The target is serine acetyltransferase from Lachnospira eligens: MIESKKEMKQWIELERKIWIKRNYPSGVKKKVFRKELLFQSVLRHAEYYSNVKGASKIIGIYWKILFKIMSSRHNVMIPLNVFGKGLLIAHLQNIVVSSNSTVGRNCCLFHGTTIGISLGKDDNGKCPVIGDGVTICAGAGVFGDIQIADDVMIASNAVVVKNIETCGAVVGGVPAKIIGMNSGWNMNQFVKGIEEE

The starting nanobody, numbered sequentially along its chain, is: QVQLQESGGGLVQAGGSLRLSCTASGRTDDLRAMGWFRQAPGKDREFVAAIYWLNGRTDNAGSVKGRFTISRDNAKNTVYLQMNSLKPEDTAVYYCAATKSGLRLREEEADYWGQGTQVTVSS

Predicted starting complex, target first:
Amino acid sequence: MIESKKEMKQWIELERKIWIKRNYPSGVKKKVFRKELLFQSVLRHAEYYSNVKGASKIIGIYWKILFKIMSSRHNVMIPLNVFGKGLLIAHLQNIVVSSNSTVGRNCCLFHGTTIGISLGKDDNGKCPVIGDGVTICAGAGVFGDIQIADDVMIASNAVVVKNIETCGAVVGGVPAKIIGMNSGWNMNQFVKGIEEE
Amino acid sequence: QVQLQESGGGLVQAGGSLRLSCTASGRTDDLRAMGWFRQAPGKDREFVAAIYWLNGRTDNAGSVKGRFTISRDNAKNTVYLQMNSLKPEDTAVYYCAATKSGLRLREEEADYWGQGTQVTVSS
Repeated sequence: MIESKKEMKQWIELERKIWIKRNYPSGVKKKVFRKELLFQSVLRHAEYYSNVKGASKIIGIYWKILFKIMSSRHNVMIPLNVFGKGLLIAHLQNIVVSSNSTVGRNCCLFHGTTIGISLGKDDNGKCPVIGDGVTICAGAGVFGDIQIADDVMIASNAVVVKNIETCGAVVGGVPAKIIGMNSGWNMNQFVKGIEEE
Repeated sequence: QVQLQESGGGLVQAGGSLRLSCTASGRTDDLRAMGWFRQAPGKDREFVAAIYWLNGRTDNAGSVKGRFTISRDNAKNTVYLQMNSLKPEDTAVYYCAATKSGLRLREEEADYWGQGTQVTVSS
């Protein structure tokens, strides 16, 4: 949770470096303007002004309105205070996340993804608790009163409705099952490398 | 690394209220969850409530839902359990617990425990 202006600026700068390093690994020669970067900056500002009692209410209203406009324009529902620092939004399109969800640090989130309640027979109104460094690939969904361990990769179009308790597992299918172990992309290592530079 | 200190236990009449506090000290910045368990005489320890450290979201056991509220004061590294509409079956030793390794506050995944505080609800 962002609890100071310094922390907010640090999270925004880290997330900017993450996005740029992922998309331009050899570096950039000019100012990068991307909807993903702007959205994440707006998200973190809205979190700061929502979380901190001493923050300006007038400025906070501005950021909350801008956040609503950008969310509507890009067809996303990404609530405040769900995602830890180091969020990588790969493509800002058709993402829906329930406000009762908890997602750790260094999440990588692709387009068309859903994190929410289970509306079926198992609906107890609770949402997923997702660890650090989890990647949610395009079109995947994570539903219900479940937990997802650290470093799990959720394959494209997977539907996760049961606990995934093996750190670093790759899960796929409908319903999703463990199909292997992640030996490639690791968000926690990627972000650690950026923080150490 | 993390030390937990409970306070606020005591004797209260049925229908009354009590507020428990748990202060965390040490390295608390990477906690995932913190909360409360209780153990009544002759019974197993059971989950009561938890708060997620990252975002302040909460989880309550069904038996206390609507009566107990868990909250956090970030500035004091303190977690509160507000217990309202107390019943004699709420009589137990209440333990503060925290986890860095678990995604939820499960008894077997709790890395740190307080010493406990007695709550007694008289009829």

Every verdict on binding here comes from a prediction, with structures and outcomes alike computed rather than measured.

Mutant 1 makes the binder substitutions L54M, R57F, L103V and R104K, and heavily underperforms the starting design in silico. Binder R57 starts out hydrogen-bonded to the backbone of target N81 and S99, which a phenyl ring cannot imitate. The mutant has no reliable placement, so the cause is uncertain, and the starting sequence remains the working design.

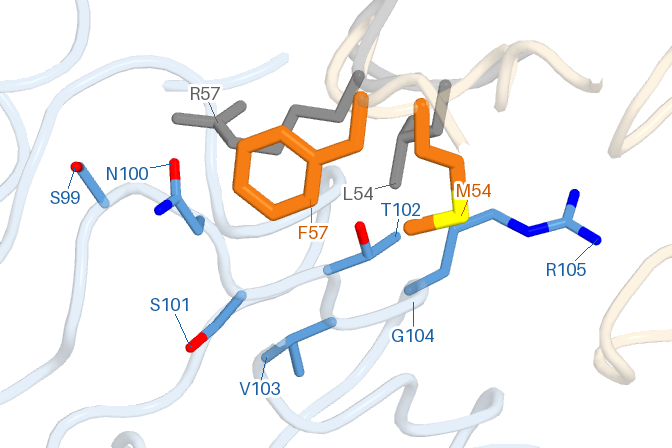
R57F and L54M are overlaid on the earlier pose near target S99 to R105, with old side chains gray, new ones orange and target residues blue. The close-ups each come from a single predicted structure, whose polar contacts are dashed; only those that persist from model to model count as bonds in the text.

Mutant 2, with N55D, D59E, L103I and R106Q, also underperforms by a wide margin. In the working design, binder N55 bonds to the backbone of target N81, and binder D59 pairs with target K126. Aspartate lacks asparagine's donor group and glutamate lengthens the acid's reach, but with no dependable pose these are only possible explanations.

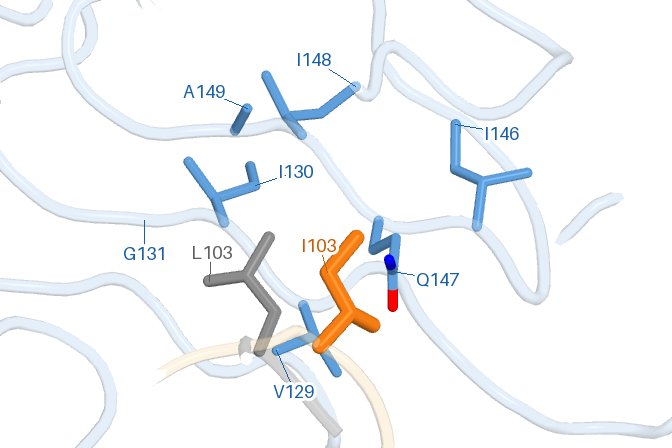
L103I is laid onto the earlier pose beside target V129, Q147 and I148.

Mutant 3 combines L54G, G56V, R57K and R104K and falls far below the working design. Binder R104 normally lies against target V129, forms a salt bridge with D145 and bonds to the I146 backbone. Lysine keeps the charge but may not reproduce that network, although the mutant's own contacts are unresolved.

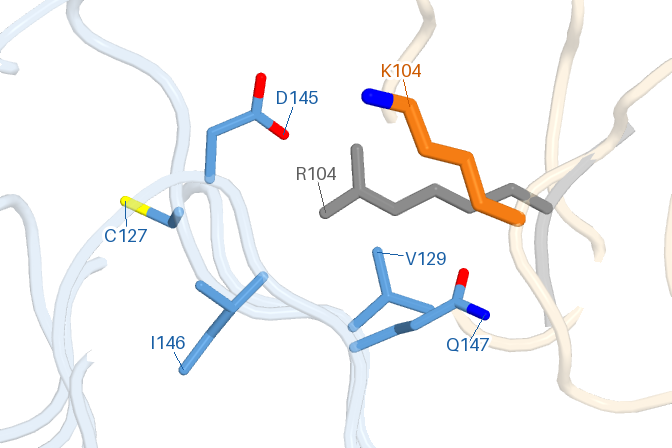
R104K is superimposed on the earlier pose among target V129, D145 and I146.

With R32F, R57H, D59G and R106A, mutant 4 underperforms severely. It removes the charges that link binder R32 to target D132 and D150, and binder D59 to target K126. Losing these salt bridges could explain why no convincing complex emerges.

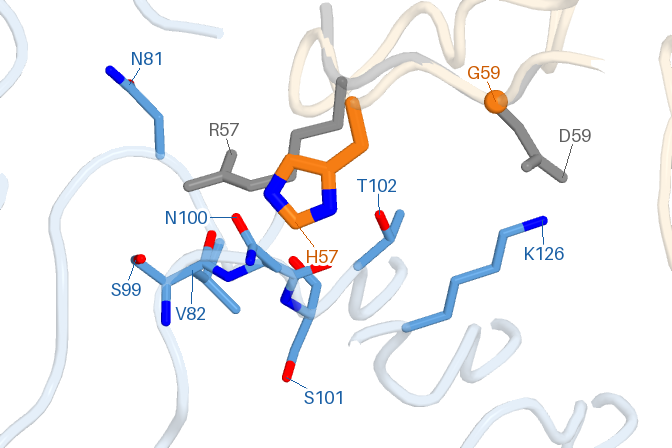
R57H and D59G appear on the earlier pose with target N81, S99 and K126.

Mutant 5 carries L54Y, G56D, R104K and R106K, and does far worse in silico. Binder L54 sits against target G84 and shares a backbone hydrogen bond with target M1, which binder G56 only grazes. A ring and a new acid might disturb this corner, but the placement is too uncertain to tell.

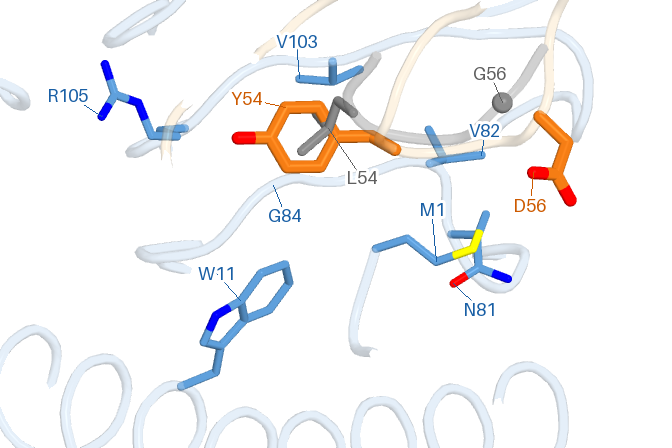
L54Y and G56D are shown near target M1, W11 and G84.

L54T, R57N, G102A and R106L make up mutant 6, which greatly underperforms. Binder G102 and R106 have little or no target contact beforehand, whereas L54 and R57 help seat CDR2. No trustworthy pose is available to separate their effects.

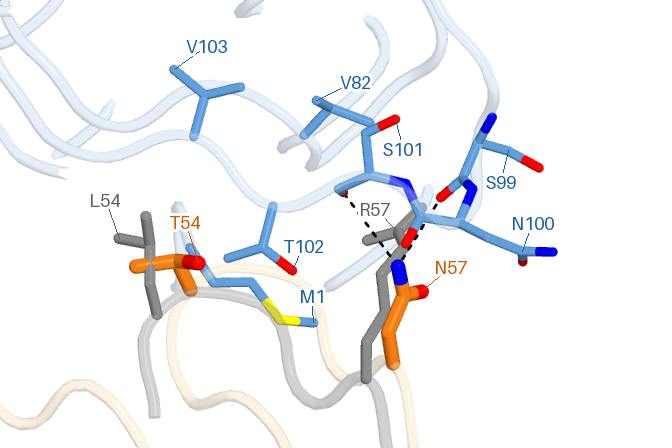
R57N and L54T are shown with target M1, V82 and S99 to V103.

Mutant 7, the single substitution D29L, underperforms sharply. Binder D29, in CDR1, has no persistent contact with the target, yet the mutant cannot be placed with confidence. The contacts do not explain this, though an effect on loop shape is possible.

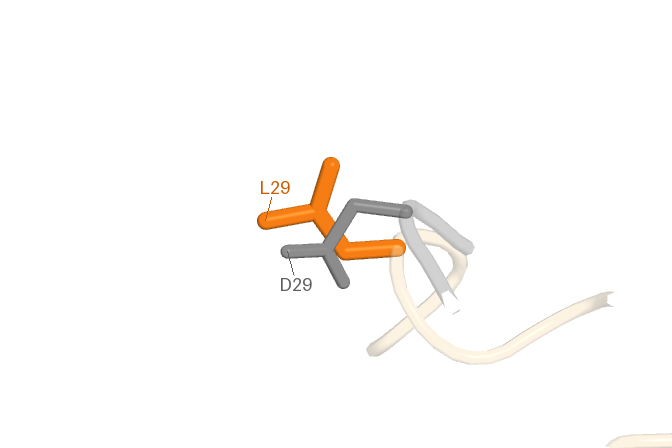
D29L is overlaid on the earlier pose, with no target residue near enough to draw.

Mutant 8 brings Y52R, R57N, K100N and R106T and lands far behind the working design. It replaces the binder's Y52 ring, which rests on target T102 and V129, and shortens the side chain that reaches the backbone of target N81 and S99. Its binding mode is unresolved, and no single substitution can be blamed.

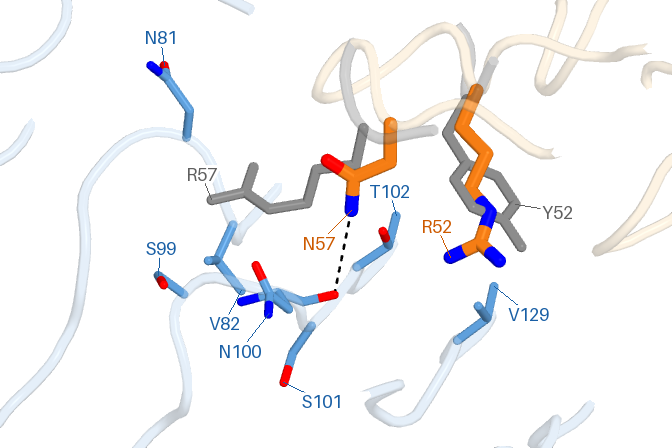
R57N and Y52R are shown beside target N81, S99, T102 and V129.

Mutant 9 brings Y52L, L54Q, G56R and R57N and outperforms the working design in silico. All lie in CDR2. Binder L52 retains the packing against target T102 and V129. Binder Q54 keeps the backbone bond to target M1 and adds hydrogen bonds to the backbone of V82 and V103, which a leucine side chain cannot offer. Binder R56 leans on target M1 and pairs with E3, while framework R72 loses its own bridge to that acid. Binder N57 trades the old arginine's bonds for ones to target T102 and the N100 backbone.

Elsewhere, binder L103 gains contact with target G131, and binder E109 bonds to target Q147 while nearing the like charge of E165. Matching amides to exposed backbone plausibly helps, but the gain belongs to the whole set, which is carried forward as the working design.

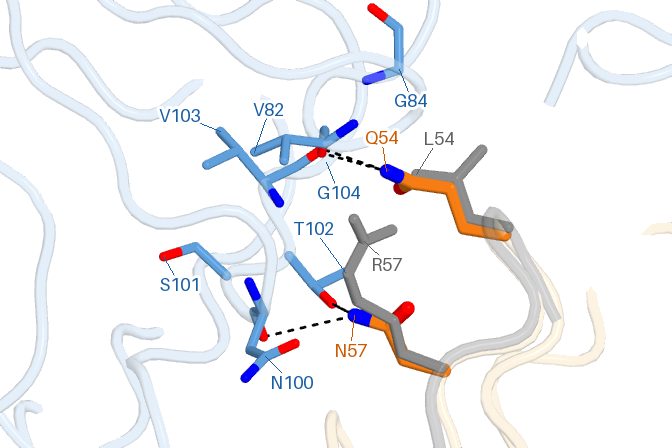
L54Q and R57N are shown with target V82, N100, T102 and V103.

Mutant 10, with Q54F, R56G, T99S and S101R, greatly underperforms the new working design. Phenylalanine cannot make the glutamine's bonds to target V82 and V103, and glycine cannot pair with target E3. These losses are plausible causes, though no reliable pose confirms them and the CDR3 substitutions may contribute.

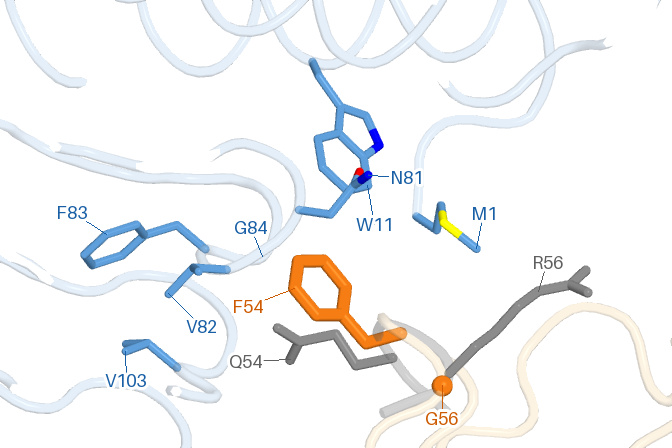
Q54F and R56G are shown near target M1, V82, G84 and V103.

L52R alone gives mutant 11, and it underperforms by a large margin. The binder's leucine fits against target T102 and V129, while the arginine mutant has no clear placement. A long, charged side chain appears hard to accommodate with the surrounding loops as they stand.

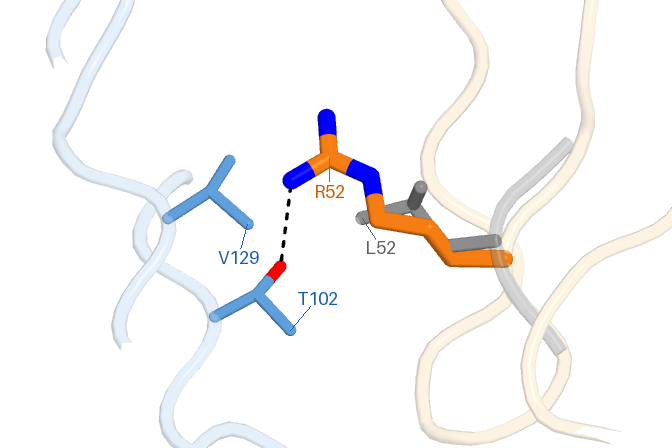
L52R is shown beside target T102 and V129.

Mutant 12 has only G102V, in CDR3, and underperforms. Where glycine had no lasting contact, valine just brushes target Q147. Binder L103 and R104 gain backbone hydrogen bonds to that glutamine, but L103 stops packing against target G131 and Q147, and binder L52 leaves target V129. The added bulk seems to shift the loop at a net cost in this background.

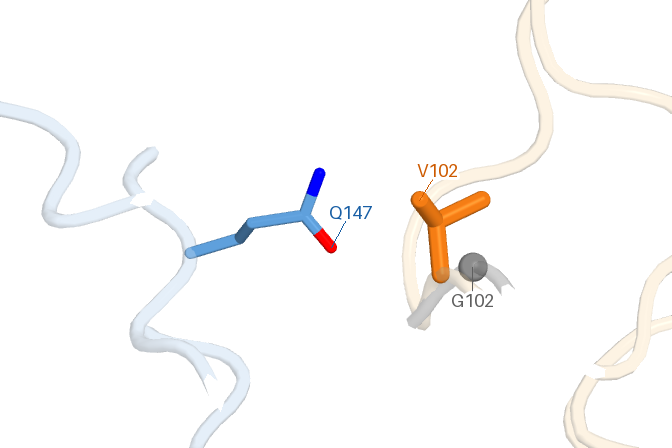
G102V is shown next to target Q147.

Mutant 13 joins A33T, L52R, R56G and G102A, and falls short of the working design. Binder R52 touches and hydrogen-bonds to target T102 but lacks the leucine's contact with V129. Binder A102 meets target G131 in place of binder L103, and T33 makes no stable contact. Removing binder R56 gives up target M1 and returns target E3 to binder R72.

Binder R32 also loses target D150 and approaches the positive target R105, while binder N55 loses its bond to target N81. Together, the losses apparently outweigh the gains.

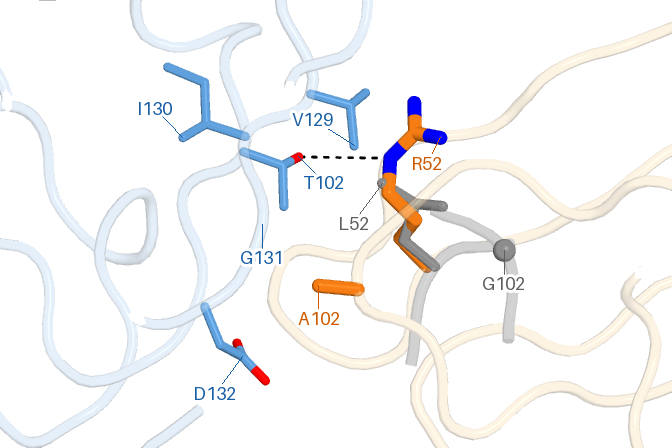
L52R and G102A are shown with target T102, V129 and G131.

R32K, D59Q, R104K and E109R give mutant 14, which underperforms drastically. Reversing the charge at binder 109 might ease repulsion from target E165. However, the other substitutions alter the arginines serving target D132, D150 and D145 and neutralize the partner of target K126. No well-defined complex shows which matters most.

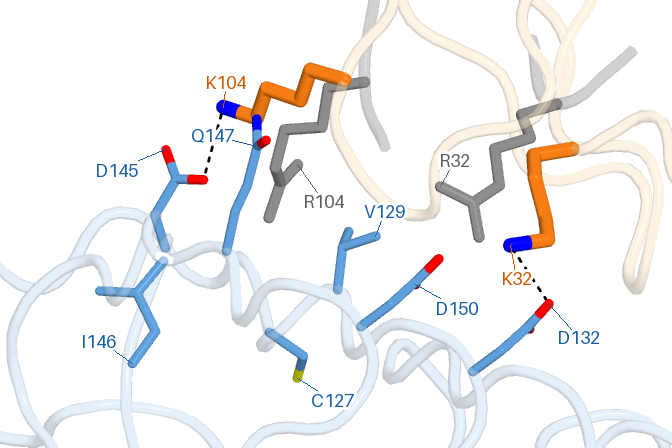
R104K and R32K are shown among target D132, D145 and D150.

Mutant 15, carrying L52I, R56D, D59S and L103G, trails far behind in silico. It puts an acid where the binder faced target E3, removes the charge opposite target K126, and deletes the side chain covering target G131, Q147 and I148. Any of these could hurt, but the resulting pose is uncertain.

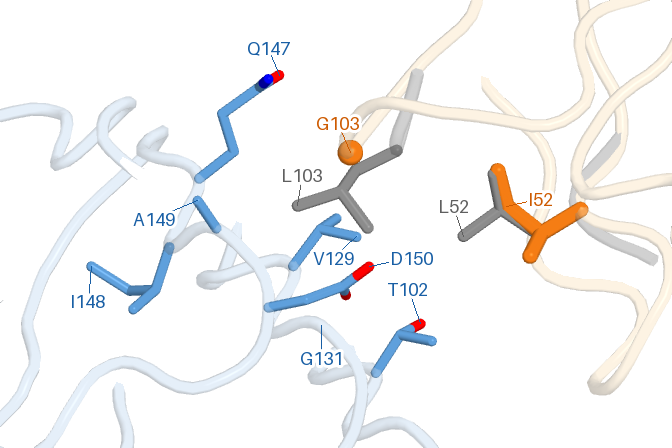
L103G and L52I are laid onto the earlier pose near target T102, V129, G131 and Q147.

Mutant 16 combines L52R, W53L, T99S and G102V, and outperforms the working design. Binder R52 now preserves the packing against both target T102 and V129, and binder V102 settles against target G131. Binder L53 lightly touches target M1, where tryptophan had no regular contact, and position 99 stays out of the interface. Binder R72 regains target E3, and binder R32 lies against target R105 despite their like charges. The binder gives up the links from its R32 to target D150, its N55 to the target N81 backbone, and its L103 to target I148.

L52R and G102V each underperformed alone, so their effects depend on context. They may accommodate each other, or W53L and T99S may make room for them. All four enter the working design.

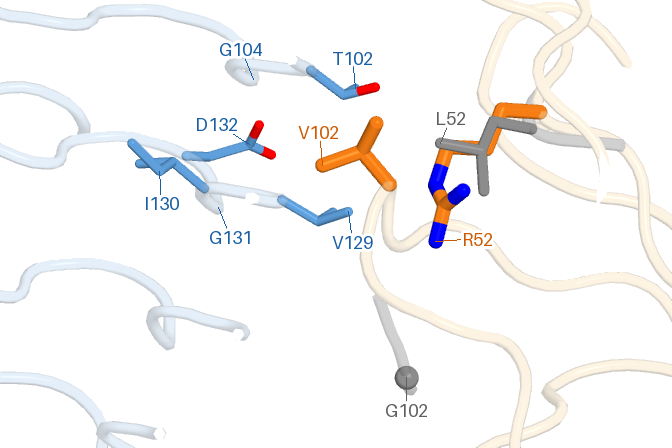
L52R and G102V are shown with target T102, G104, V129 and G131.

With L53Q, N55L, R104P and R106K, mutant 17 underperforms heavily. In the working design, binder N55 bonds to target T102, binder R106 pairs with target E165, and binder R104 has a salt bridge to target D145 and a backbone hydrogen bond with Q147. Proline removes both a charge and a backbone donor, and leucine removes an amide. Either could contribute, though the mutant cannot be reliably positioned.

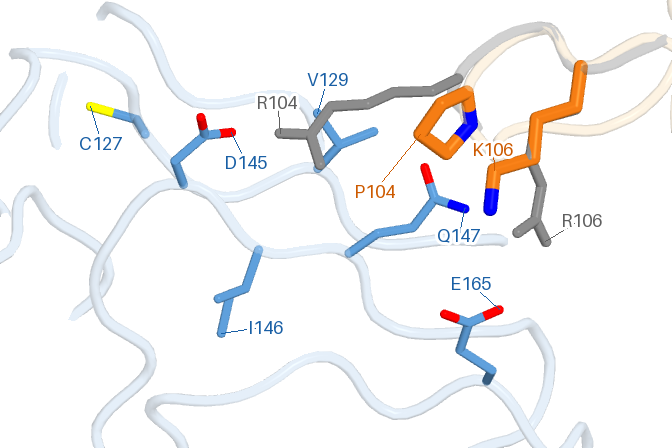
R104P and R106K are overlaid on the earlier pose beside target D145, Q147 and E165.

Mutant 18 makes the single substitution A33T and outperforms the working design in silico. Neither side chain at this CDR1 position holds a target contact. Yet binder N55 gains a hydrogen bond to the backbone of target S101, and binder R104 gains one to the backbone of target D145, suggesting an indirect adjustment of the loops. The substitution is kept.

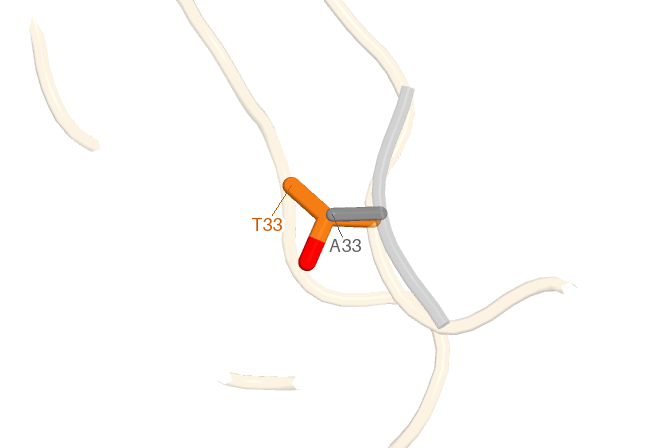
A33T is shown with no target residue close enough to draw.

Mutant 18 is the best design overall. It carries A33T, Y52R, W53L, L54Q, G56R, R57N, T99S and G102V, far outperforms the start in silico, and has a confidently predicted interface.

Its sequence is: QVQLQESGGGLVQAGGSLRLSCTASGRTDDLRTMGWFRQAPGKDREFVAAIRLQNRNTDNAGSVKGRFTISRDNAKNTVYLQMNSLKPEDTAVYYCAASKSVLRLREEEADYWGQGTQVTVSS

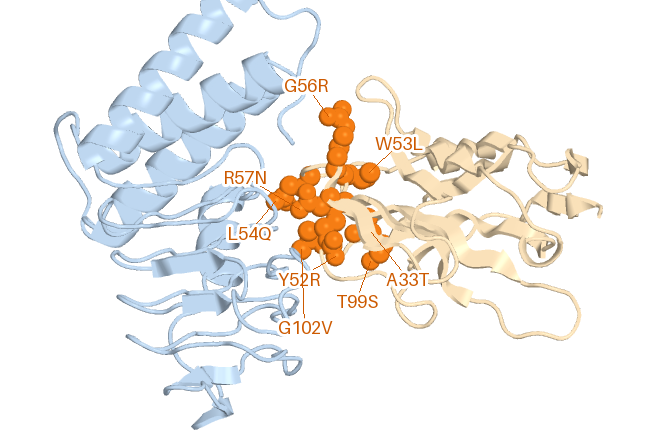
The whole final complex shows the target in pale blue and the binder in pale orange, with side chains that differ from the start as orange spheres.

Against this target, the predictions favor amide side chains in CDR2 that meet exposed backbone. Binder Q54 reaches target V82 and V103, while binder N55 and N57 reach target S101 and N100 respectively, and both bond to target T102. Packing comes from binder R52, V102 and L103, which together cover target T102, G104, V129, G131 and Q147. Leucine also packs at 52, and the R52 and V102 pair is favored only as tested, alongside L53 and S99. Threonine at binder 33 appears to help indirectly in that setting.

Around this patch, the predictions favor complementary charge: binder arginines at 32, 72, 104 and 106 facing target D132, E3, D145 and E165 respectively, and binder D59 facing target K126. They argue against stripping these charges, replacing the CDR2 amides with hydrophobic residues, or altering L103 or R104, even to lysine at 104, although that evidence comes from combined substitutions. They also disfavor leucine at binder 29, so a position without target contacts is not necessarily free to change.